The starting design was a 125-residue nanobody (VHH) directed at an S-protein homolog from Papaver.

Target sequence: MMIVSRKLKCLSLFSSMVVFAVLATECSSQRTVPLGSWDPVHVSVANDISEGVELHIHCRSKEDDLGEHTLTYGNQFDWKFRIDLFVRTLFSCNMSWTDVDGKLVRGGYAMYNAERDWYRCENQCHFSVRKDCVYGYFKAKDAFECVYRFPGKAD

Starting nanobody: QVQLVESGGGSVQAGGSLRLSCAASGSTSSIFTLGWFRQAPGKEREGVAALIKRGGKTYYADSVKGRFTVSLDNAKNTVYLQMNSLKPEDTALYYCAARERGPDDDSEEQPPVYWGQGTQVTVSA

Predicted complex (target, then binder):
Amino acid sequence: MMIVSRKLKCLSLFSSMVVFAVLATECSSQRTVPLGSWDPVHVSVANDISEGVELHIHCRSKEDDLGEHTLTYGNQFDWKFRIDLFVRTLFSCNMSWTDVDGKLVRGGYAMYNAERDWYRCENQCHFSVRKDCVYGYFKAKDAFECVYRFPGKAD
Amino acid sequence: QVQLVESGGGSVQAGGSLRLSCAASGSTSSIFTLGWFRQAPGKEREGVAALIKRGGKTYYADSVKGRFTVSLDNAKNTVYLQMNSLKPEDTALYYCAARERGPDDDSEEQPPVYWGQGTQVTVSA
Repeated sequence: MMIVSRKLKCLSLFSSMVVFAVLATECSSQRTVPLGSWDPVHVSVANDISEGVELHIHCRSKEDDLGEHTLTYGNQFDWKFRIDLFVRTLFSCNMSWTDVDGKLVRGGYAMYNAERDWYRCENQCHFSVRKDCVYGYFKAKDAFECVYRFPGKAD
Repeated sequence: QVQLVESGGGSVQAGGSLRLSCAASGSTSSIFTLGWFRQAPGKEREGVAALIKRGGKTYYADSVKGRFTVSLDNAKNTVYLQMNSLKPEDTALYYCAARERGPDDDSEEQPPVYWGQGTQVTVSA
């Protein structure tokens, strides 16, 4: 029996000089044809913290490093990929920003985890990073709810 | 452990139909996805069709979309592949596969994948 392994398809296209957004990256399996021609999973992470605050974000999976990005208020970072139902897909993001009081805030969150997120957002997985929490979109509720509270934001 | 037993393979003429079955037994409550792969001589194993066990959402390779249908009978823990409008290029050894649910955390470990023995499908011109 052959063990089937798959890699994400990656398009290495990152920011232009005047654009804060990054084009979607797709990763492909090396020896396996992906199952189906599904709509890609779209993940977005918006900086909704406050005016004047820059969000630093670095997202990666085992096979793909999406690079370090600095997002001004109201801008977002996006990527797209196709999942393989027989290979677990995970993207983790490290985030940091300096609050208006000068305090450094840091956090790390698995921004996409297929077993968790398929039921939450299906293929439209949008996040809003706010002062207290990362808010994730819930398709069934058509609403954003807190999914990760930043350390050091305890009352 | 999960055991998978395929059946329903055989020979048909182009344009014909076959229905494959895969009975799952053992620790079946841990299964996240079920599906079908195939391998023709001299080619790599390729995904054909699959579903997420909870909710039953289905996925297909482009080459079989519209011709093949994957389905699950939860009571019998049996996944089916209905193959219509068969072509000679569908000739292959068809394997059932099941993947366990992974943890909800940020672990990068891959959950186990279980495979059946395969059932031969031969489509003559």

Residues are numbered sequentially along each chain, without an antibody numbering scheme. All structures and binding outcomes here were computed, and none was measured.

The nanobody sat over the target's L85–R88 loop and a neighbouring helix bearing E115, W118 and Y119. CDR1 and CDR2 covered target L85 and the helix's aromatic residues, while framework F37 lay against target F86. CDR3 ran along target R88 and N113, largely through backbone hydrogen bonds, and its R99 formed a salt bridge with target E115.

## Round 1: D104G + Q110E

In CDR3, D104 had a backbone hydrogen bond to target N113, while Q110 lay against target R88 and bonded to its backbone. Binding was evaluated for D104G + Q110E, which was predicted to help. Both substitutions were kept.

The backbone of G104 bonded to target R88 instead. E110 retained the glutamine's hydrogen bond but came near the like charge of target E63, and packing around target R88 thinned. Glycine may have let the loop settle more easily, but the contacts did not explain the gain.

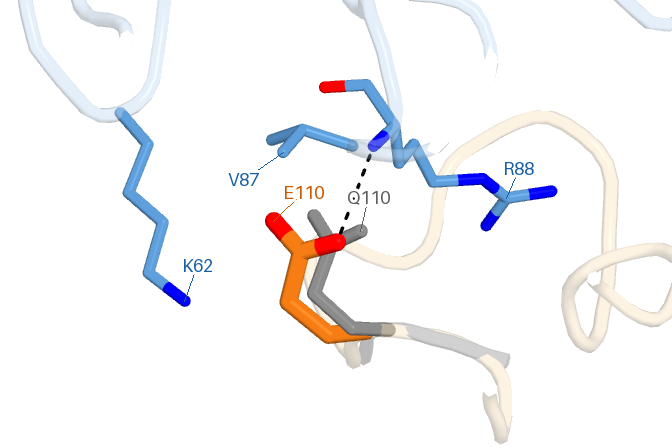
Q110E beside target K62, V87 and R88, with the old side chain in gray, the new one in orange and target residues in blue. Here and below, any dashes link polar atoms that lie close in one sampled model; some don't hold up in repeat predictions, and the text doesn't count them.

## Round 2: R101F

R101, also in CDR3, only grazed target E115. The predicted outcome of R101F was a gain in binding, and it was carried forward.

F101 packed against target E115. The arginine had formed no salt bridge there, so a flat ring resting on the glutamate's carbon chain probably made better use of the position.

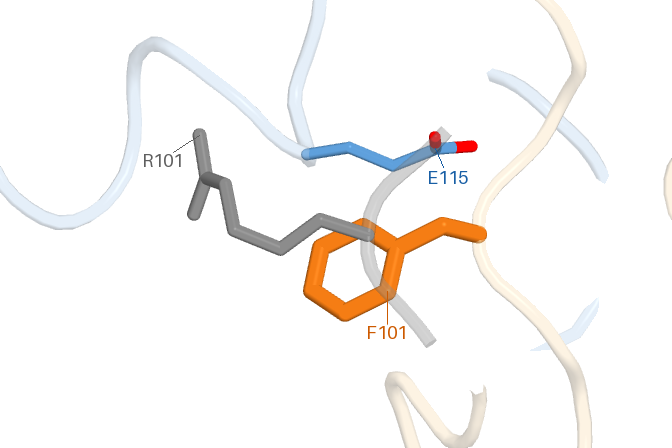
R101F beside target E115.

## Round 3: F32Y + T33A + I52R + E108Q

In CDR1, F32 touched target E115, and T33 touched target L85 and bonded to its backbone. I52 in CDR2 lay against target L85, W118 and Y119, and E108 in CDR3 against target K62. Once F32Y + T33A + I52R + E108Q was in the sequence, predicted affinity was higher. This became the best design so far.

Y32 added contact with target L85 and Y119, A33 traded the hydrogen bond for contact with target F86, and Q108 moved onto target L90. R52 kept the isoleucine's partners, and binder K57 gained a salt bridge to target D39. Fuller coverage of the hydrophobic loop and helix may have helped, though no single substitution could be credited.

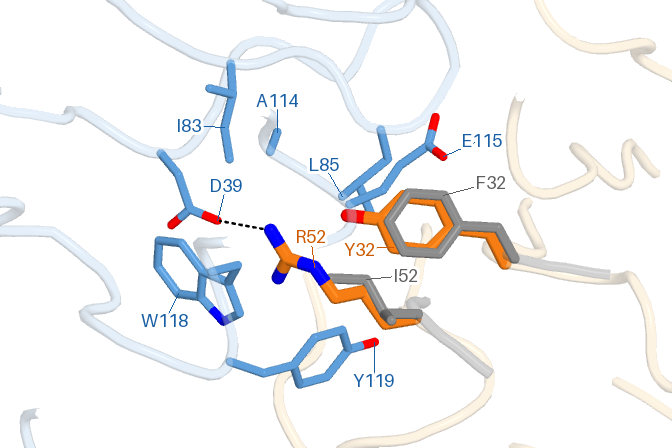
I52R and F32Y among target residues including L85, E115, W118 and Y119.

## Round 4: P103K + Q108D

In CDR3, P103 made a backbone hydrogen bond to target R88, and Q108 rested on target L90. The takeaway for P103K + Q108D was that predicted binding held steady. Neither substitution was kept.

K103 hardly reached target R88. D108 shifted to target K62, with packing and a backbone hydrogen bond, and binder E110 formed a salt bridge with the same lysine. Gains and losses may have cancelled.

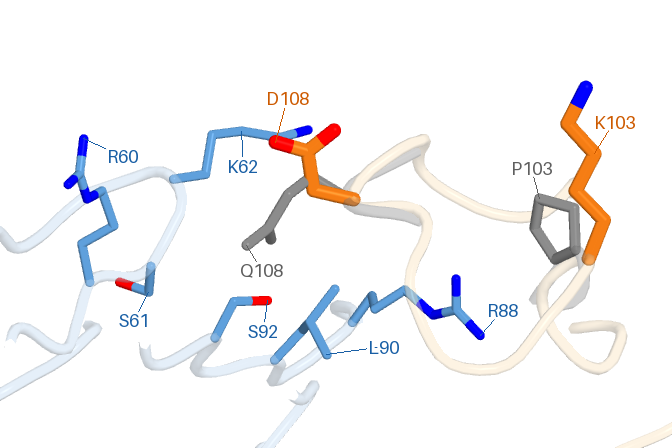
Q108D and P103K near target K62, R88 and L90.

## Round 5: F101A + D105P

Binder F101 lay on target E115, and D105 had a backbone hydrogen bond to target N113. Introduced into this binder, F101A + D105P was a major setback for predicted binding and was dropped.

A101 scarcely touched target E115, while P105 kept the bond to N113. Binder R99 lost its packing on target E115 and its bond to the backbone of target V87. Removing the ring, stiffening the loop with proline, or both could have unsettled CDR3.

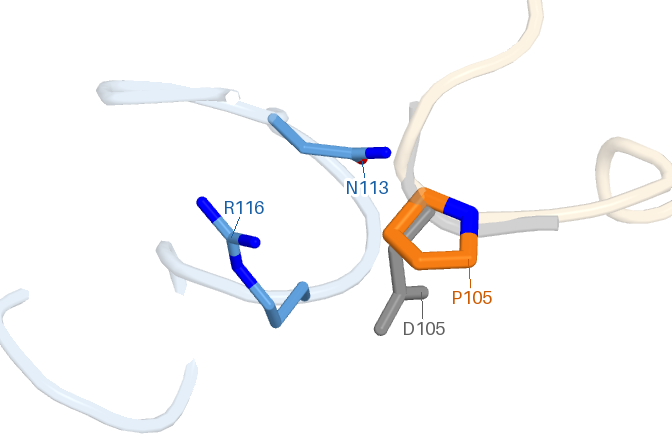
D105P beside target N113 and R116.

## Round 6: R52F + S107Q

Binder R52 spanned target L85, W118 and Y119, and S107 in CDR3 made a backbone hydrogen bond to target R88. Per the model, binding after R52F + S107Q moved downward from the best design so far, which stayed in place.

Q107 preserved the backbone bond. F52 reached target L85 and W118 but missed Y119, and binder R54 lost its backbone bond to that tyrosine. A looser hold on the helix was a plausible cause, although the substitutions were not separated.

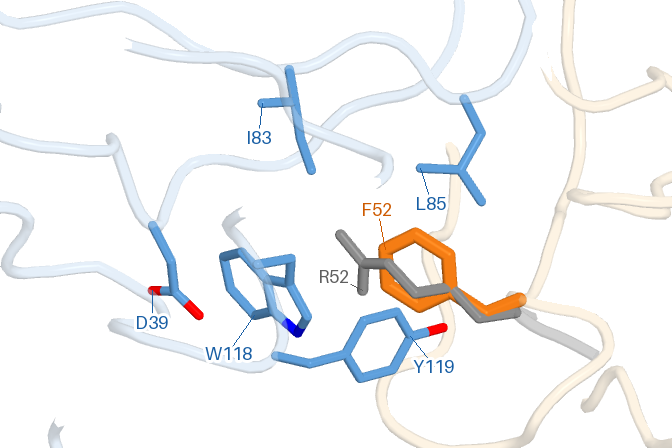
R52F near target L85, W118 and Y119.

## Round 7: R52V

This round changed only binder R52, with its contacts to target L85, W118 and Y119. Binding was evaluated for R52V, which hurt it in the prediction, so the arginine stayed.

V52 touched only target L85, and the salt bridge from binder K57 to target D39 disappeared. Valine was probably too short to reach the helix, whereas arginine can lay its long chain and flat, charged tip against aromatic rings.

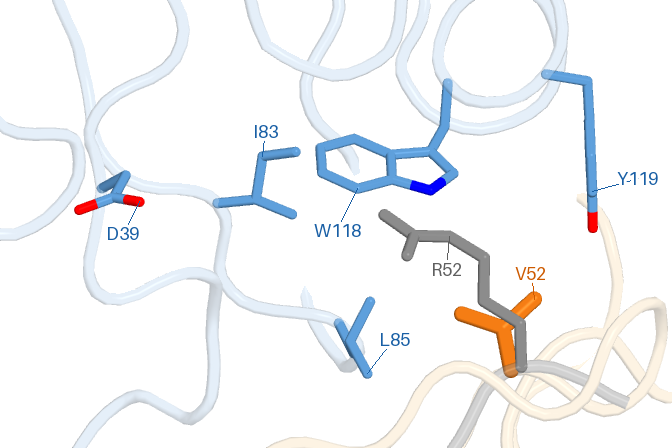
R52V near target D39, L85, W118 and Y119.

## Round 8: R52Y + D105P

Binder R52 bridged target L85 and the helix's aromatics, while the backbone of D105 bonded to target N113. The computed outcome of R52Y + D105P was a large loss of binding, and the pair was discarded.

Like phenylalanine, Y52 touched target L85 and W118 but not Y119. Binder Y59 slid off target W38 toward G36 and S37. P105 again kept its hydrogen bond. Its presence in this steep drop and that of round 5 cast suspicion on the proline, but it was never tested alone.

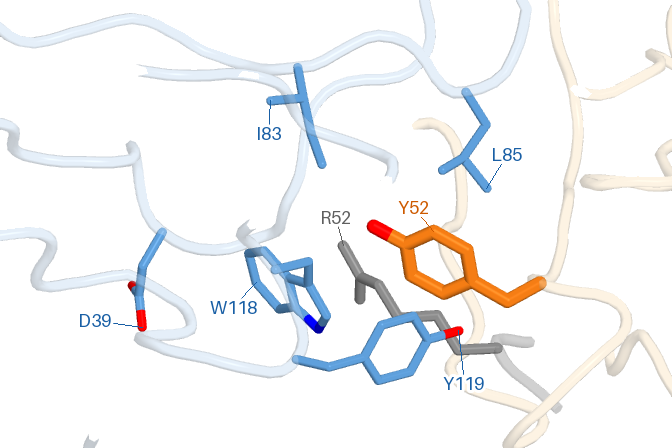
R52Y near target L85, W118 and Y119.

## Round 9: G104D

Binder G104 had a backbone hydrogen bond to target R88. Once G104D restored the starting residue, predicted affinity was essentially unchanged, and the glycine was retained.

D104 made the same bond, though binder R99 lost its bond to target V87. A backbone contact can tolerate different side chains, which may explain the indifference. It also suggested that the gain in round 1 owed more to Q110E, or that glycine had since ceased to matter.

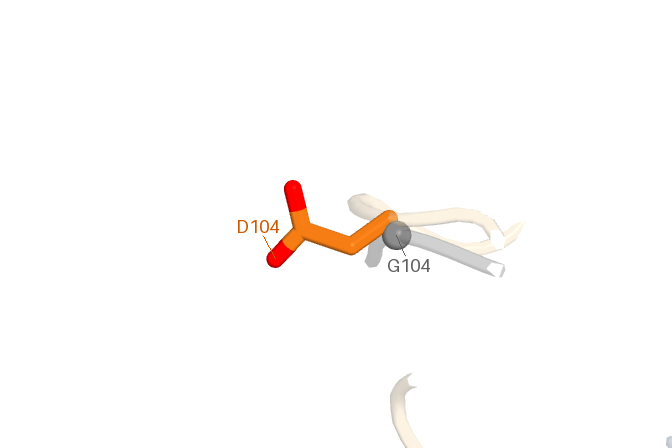
G104D, with the old binder laid onto the new pose and no target residue close enough to draw.

## Round 10: Y59Q

Y59 in CDR2 packed against target W38, D39 and L85 and hydrogen-bonded to D39. The takeaway for Y59Q was that modelled binding deteriorated, so the tyrosine remained.

Q59 touched target S37, D84 and L85 and bonded to the backbone of I83 and L85, but left W38 and D39. Binder R54 and R99 also lost their bonds to target Y119 and V87, respectively. The new polar contacts apparently could not replace an aromatic ring set against the tryptophan.

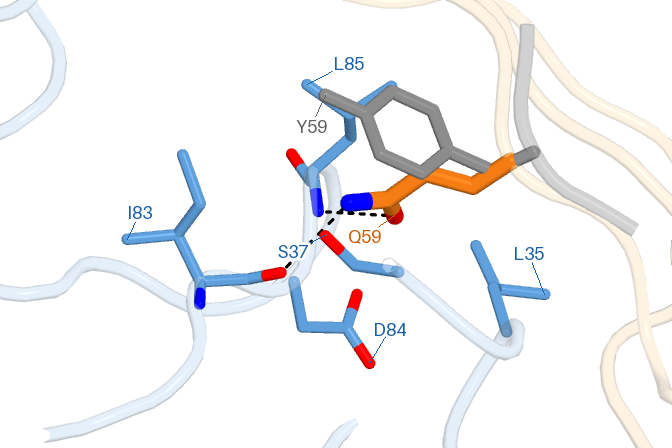
Y59Q near target S37, I83, D84 and L85, with the old binder laid onto the new pose.

## Round 11: R99V

R99 in CDR3 bonded to the backbone of target L85 and V87, packed on F86 and E115, and formed a salt bridge with E115, despite the nearby positive charge of target R88. Introduced into this binder, R99V was a severe setback for predicted binding and was rejected.

The variant could not be placed reliably on the target, so no new contacts could be read. Valine has neither the reach, the charge nor the side-chain hydrogen-bond donors of arginine, which probably tied the target's loop and helix to the binder at once.

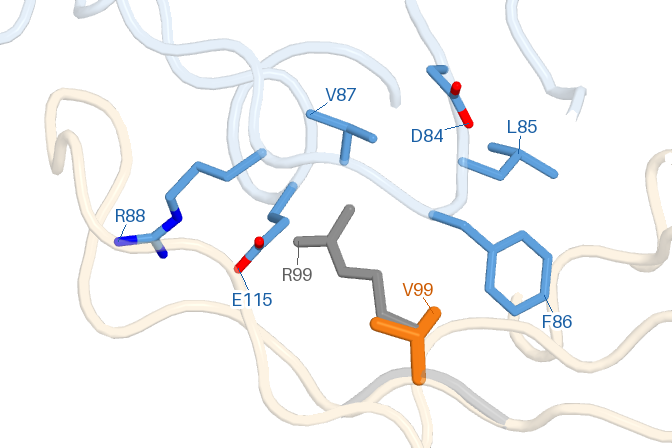
R99V near target L85, F86, V87, R88 and E115, with the variant laid onto the earlier design's pose.

## Round 12: A33T + F101R + G104D + E110Q

These substitutions all restored starting residues. Binder A33 touched target L85 and F86, F101 lay on target E115, and G104 and E110 hydrogen-bonded to target R88. Per the model, binding after A33T + F101R + G104D + E110Q moved sharply downward, and none was kept.

T33 regained its bond to target L85, and CDR3 gained contacts with target R88, including a salt bridge from binder D105. However, R101 only brushed target E115, D104 lost its bond, and binder R52 and R54 let go of target Y119. Extra contact with R88 seemingly did not offset a weaker hold on the helix, consistent with round 2.

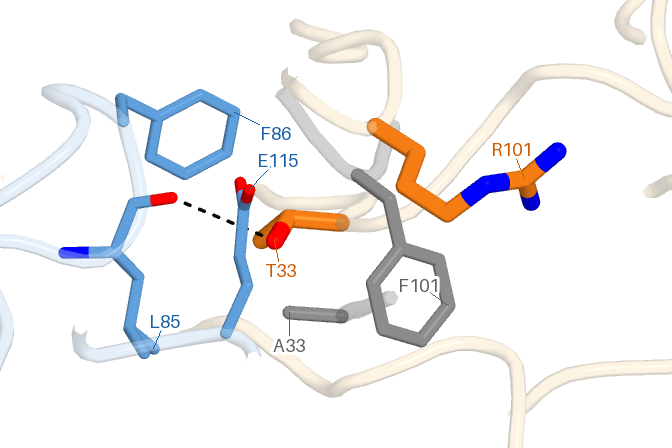
A33T and F101R near target L85, F86 and E115.

## Round 13: R99W + Q108F

Binder R99 linked the target's L85–V87 stretch to E115, and Q108 rested on target L90. Binding was evaluated for R99W + Q108F, which was predicted to hurt it badly. The pair was dropped.

No dependable binding arrangement emerged. Tryptophan is large but cannot form the salt bridge, so losing R99 was the likelier cause, with the effect of Q108F unknown.

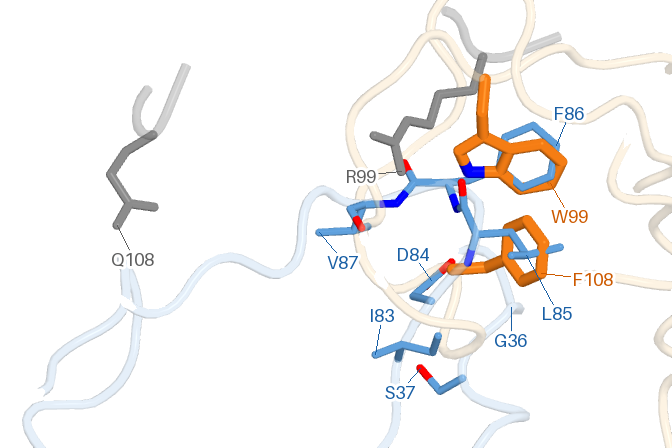
R99W and Q108F, with target residues including L85, F86 and V87, and the variant laid onto the earlier design's pose.

## Round 14: G35F + R99V + S107F + V113Y

Binder G35 in CDR1 grazed target F86, and V113 in CDR3 packed on it. R99 held the target's loop and E115, and S107 bonded to target R88. The predicted outcome of G35F + R99V + S107F + V113Y was a heavy loss of binding, and the set was discarded.

The model found no convincing complex. R99V had done the same alone, so this showed only that the added aromatics did not rescue it.

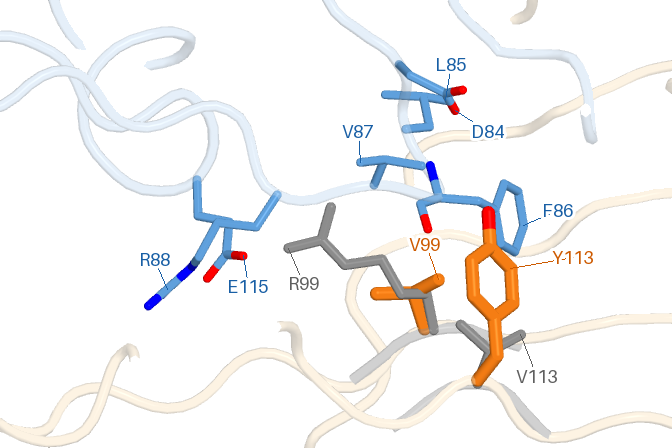
R99V and V113Y near target F86, R88 and E115, with the variant laid onto the earlier design's pose.

## Round 15: A50W + R52M + R99K + E110Y

In CDR2, A50 touched target W38, and R52 touched target L85, W118 and Y119. In CDR3, R99 paired with target E115, and E110 bonded to the backbone of target R88. Once A50W + R52M + R99K + E110Y was in the sequence, expected affinity was far lower, and the best design so far stood.

The binder's placement was uncertain. Lysine keeps the charge but lacks arginine's broad hydrogen-bonding tip, and tryptophan may have overfilled position 50. With so many changes together, neither explanation could be confirmed.

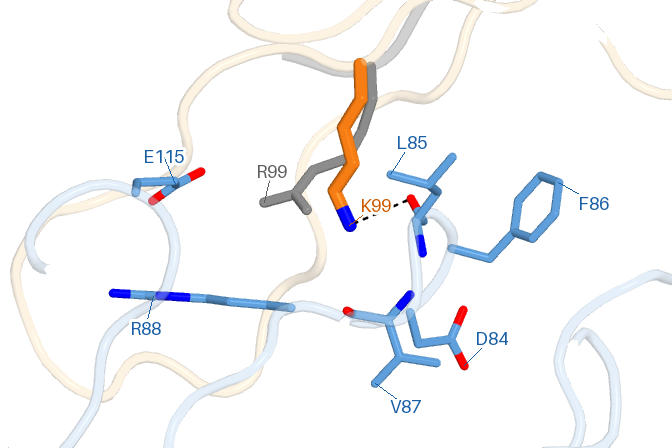
R99K near target L85, V87 and E115.

## Round 16: A50R + P103A + D105Q + P111A

Binder A50 lay against target W38. P103 and D105 made backbone bonds to target R88 and N113, respectively, and P111 packed on R88. The takeaway for A50R + P103A + D105Q + P111A was that predicted binding deteriorated greatly. None was carried forward.

Although R99 remained, no trustworthy complex was obtained. Removing both prolines may have loosened CDR3, or arginine may have been too bulky at position 50.

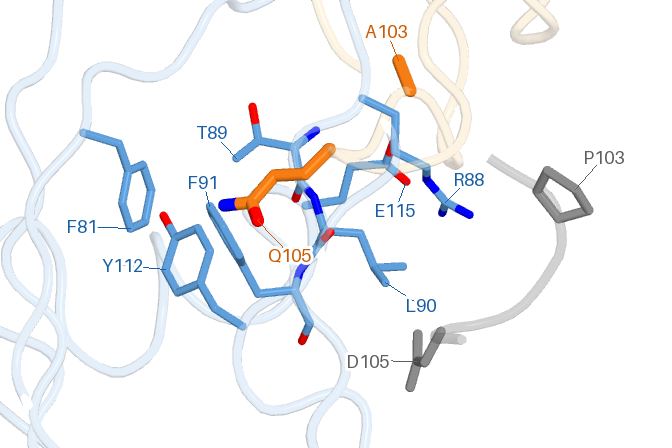
D105Q and P103A near target R88, L90 and E115, with the variant laid onto the earlier design's pose.

## Round 17: A33S + G35Y + R52V + D106G

Binder A33 touched target L85 and F86, G35 skimmed F86, and R52 spanned L85, W118 and Y119. D106 in CDR3 was only marginally in contact with target L90 and A110. Introduced into this binder, A33S + G35Y + R52V + D106G was a large setback for modelled binding and was rejected.

Its position on the target could not be resolved. R52V alone had cost less, so the other substitutions probably contributed, perhaps through tyrosine crowding the space for target F86.

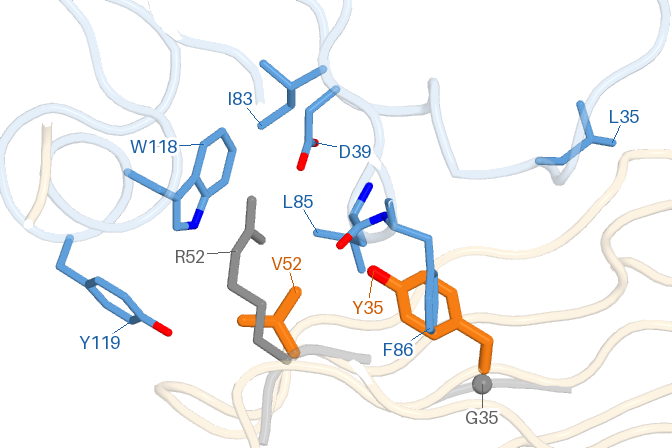
R52V and G35Y near target L85, F86, W118 and Y119, with the variant laid onto the earlier design's pose.

## Round 18: Y32F + S107I

Binder Y32 lay against target L85, E115 and Y119, and S107 had a backbone bond to target R88. Per the model, binding after Y32F + S107I moved downward, and neither was kept.

The binder shifted, with I107 leaving target R88 to pack on R60, S61 and L90. F32 and R52 both lost target Y119, and binder K57 lost its salt bridge to target D39. Isoleucine may have drawn CDR3 aside, or the missing hydroxyl may have weakened contact with the helix.

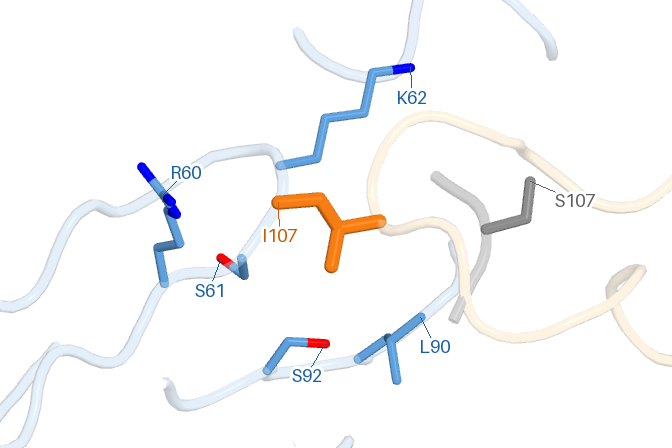
S107I near target R60, S61 and L90, with the old binder laid onto the new pose.

## The final design and what the target favors

The best design overall came from round 3 and carried F32Y + T33A + I52R + R101F + D104G + E108Q + Q110E. It was predicted to bind far better than the starting nanobody, with a confidently modelled interface.

Final nanobody: QVQLVESGGGSVQAGGSLRLSCAASGSTSSIYALGWFRQAPGKEREGVAALRKRGGKTYYADSVKGRFTVSLDNAKNTVYLQMNSLKPEDTALYYCAAREFGPGDDSQEEPPVYWGQGTQVTVSA

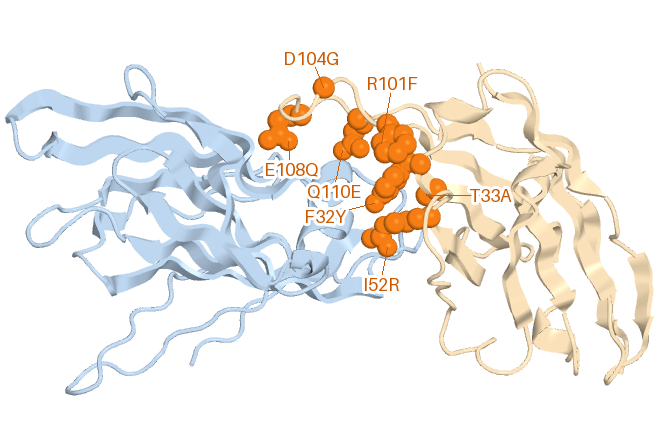
The whole final complex, with the target in pale blue, the binder in pale orange and side chains that differ from the start as orange spheres.

The predictions favored a binder that held the target's L85–R88 loop and the E115–Y119 helix together. Arginine at binder position 99 was central, pairing with target E115 and bonding to the loop's backbone. Every variant that replaced it lost a reliable binding arrangement, although only valine was tested alone.

Around it, the predictions favored phenylalanine at 101 against target E115, a long arginine at 52 across target L85, W118 and Y119, and tyrosine at 59 against target W38 and D39. Tyrosine at 32, alanine at 33 and glutamate at 110 belonged to favorable combinations but were never isolated. CDR3 positions 103–107 held target R88 and N113 mainly through backbone bonds, and 104 accepted glycine or aspartate.

The clearest things to avoid were valine at 99 or 52 and glutamine at 59. Aromatics at 52, proline at 105, larger residues at 107 and bulk at 35 or 50 appeared only in combinations with poorer predicted binding, so they were suspect but unproven. Added contacts around target R88 or K62 did not make up for losing hold of the helix.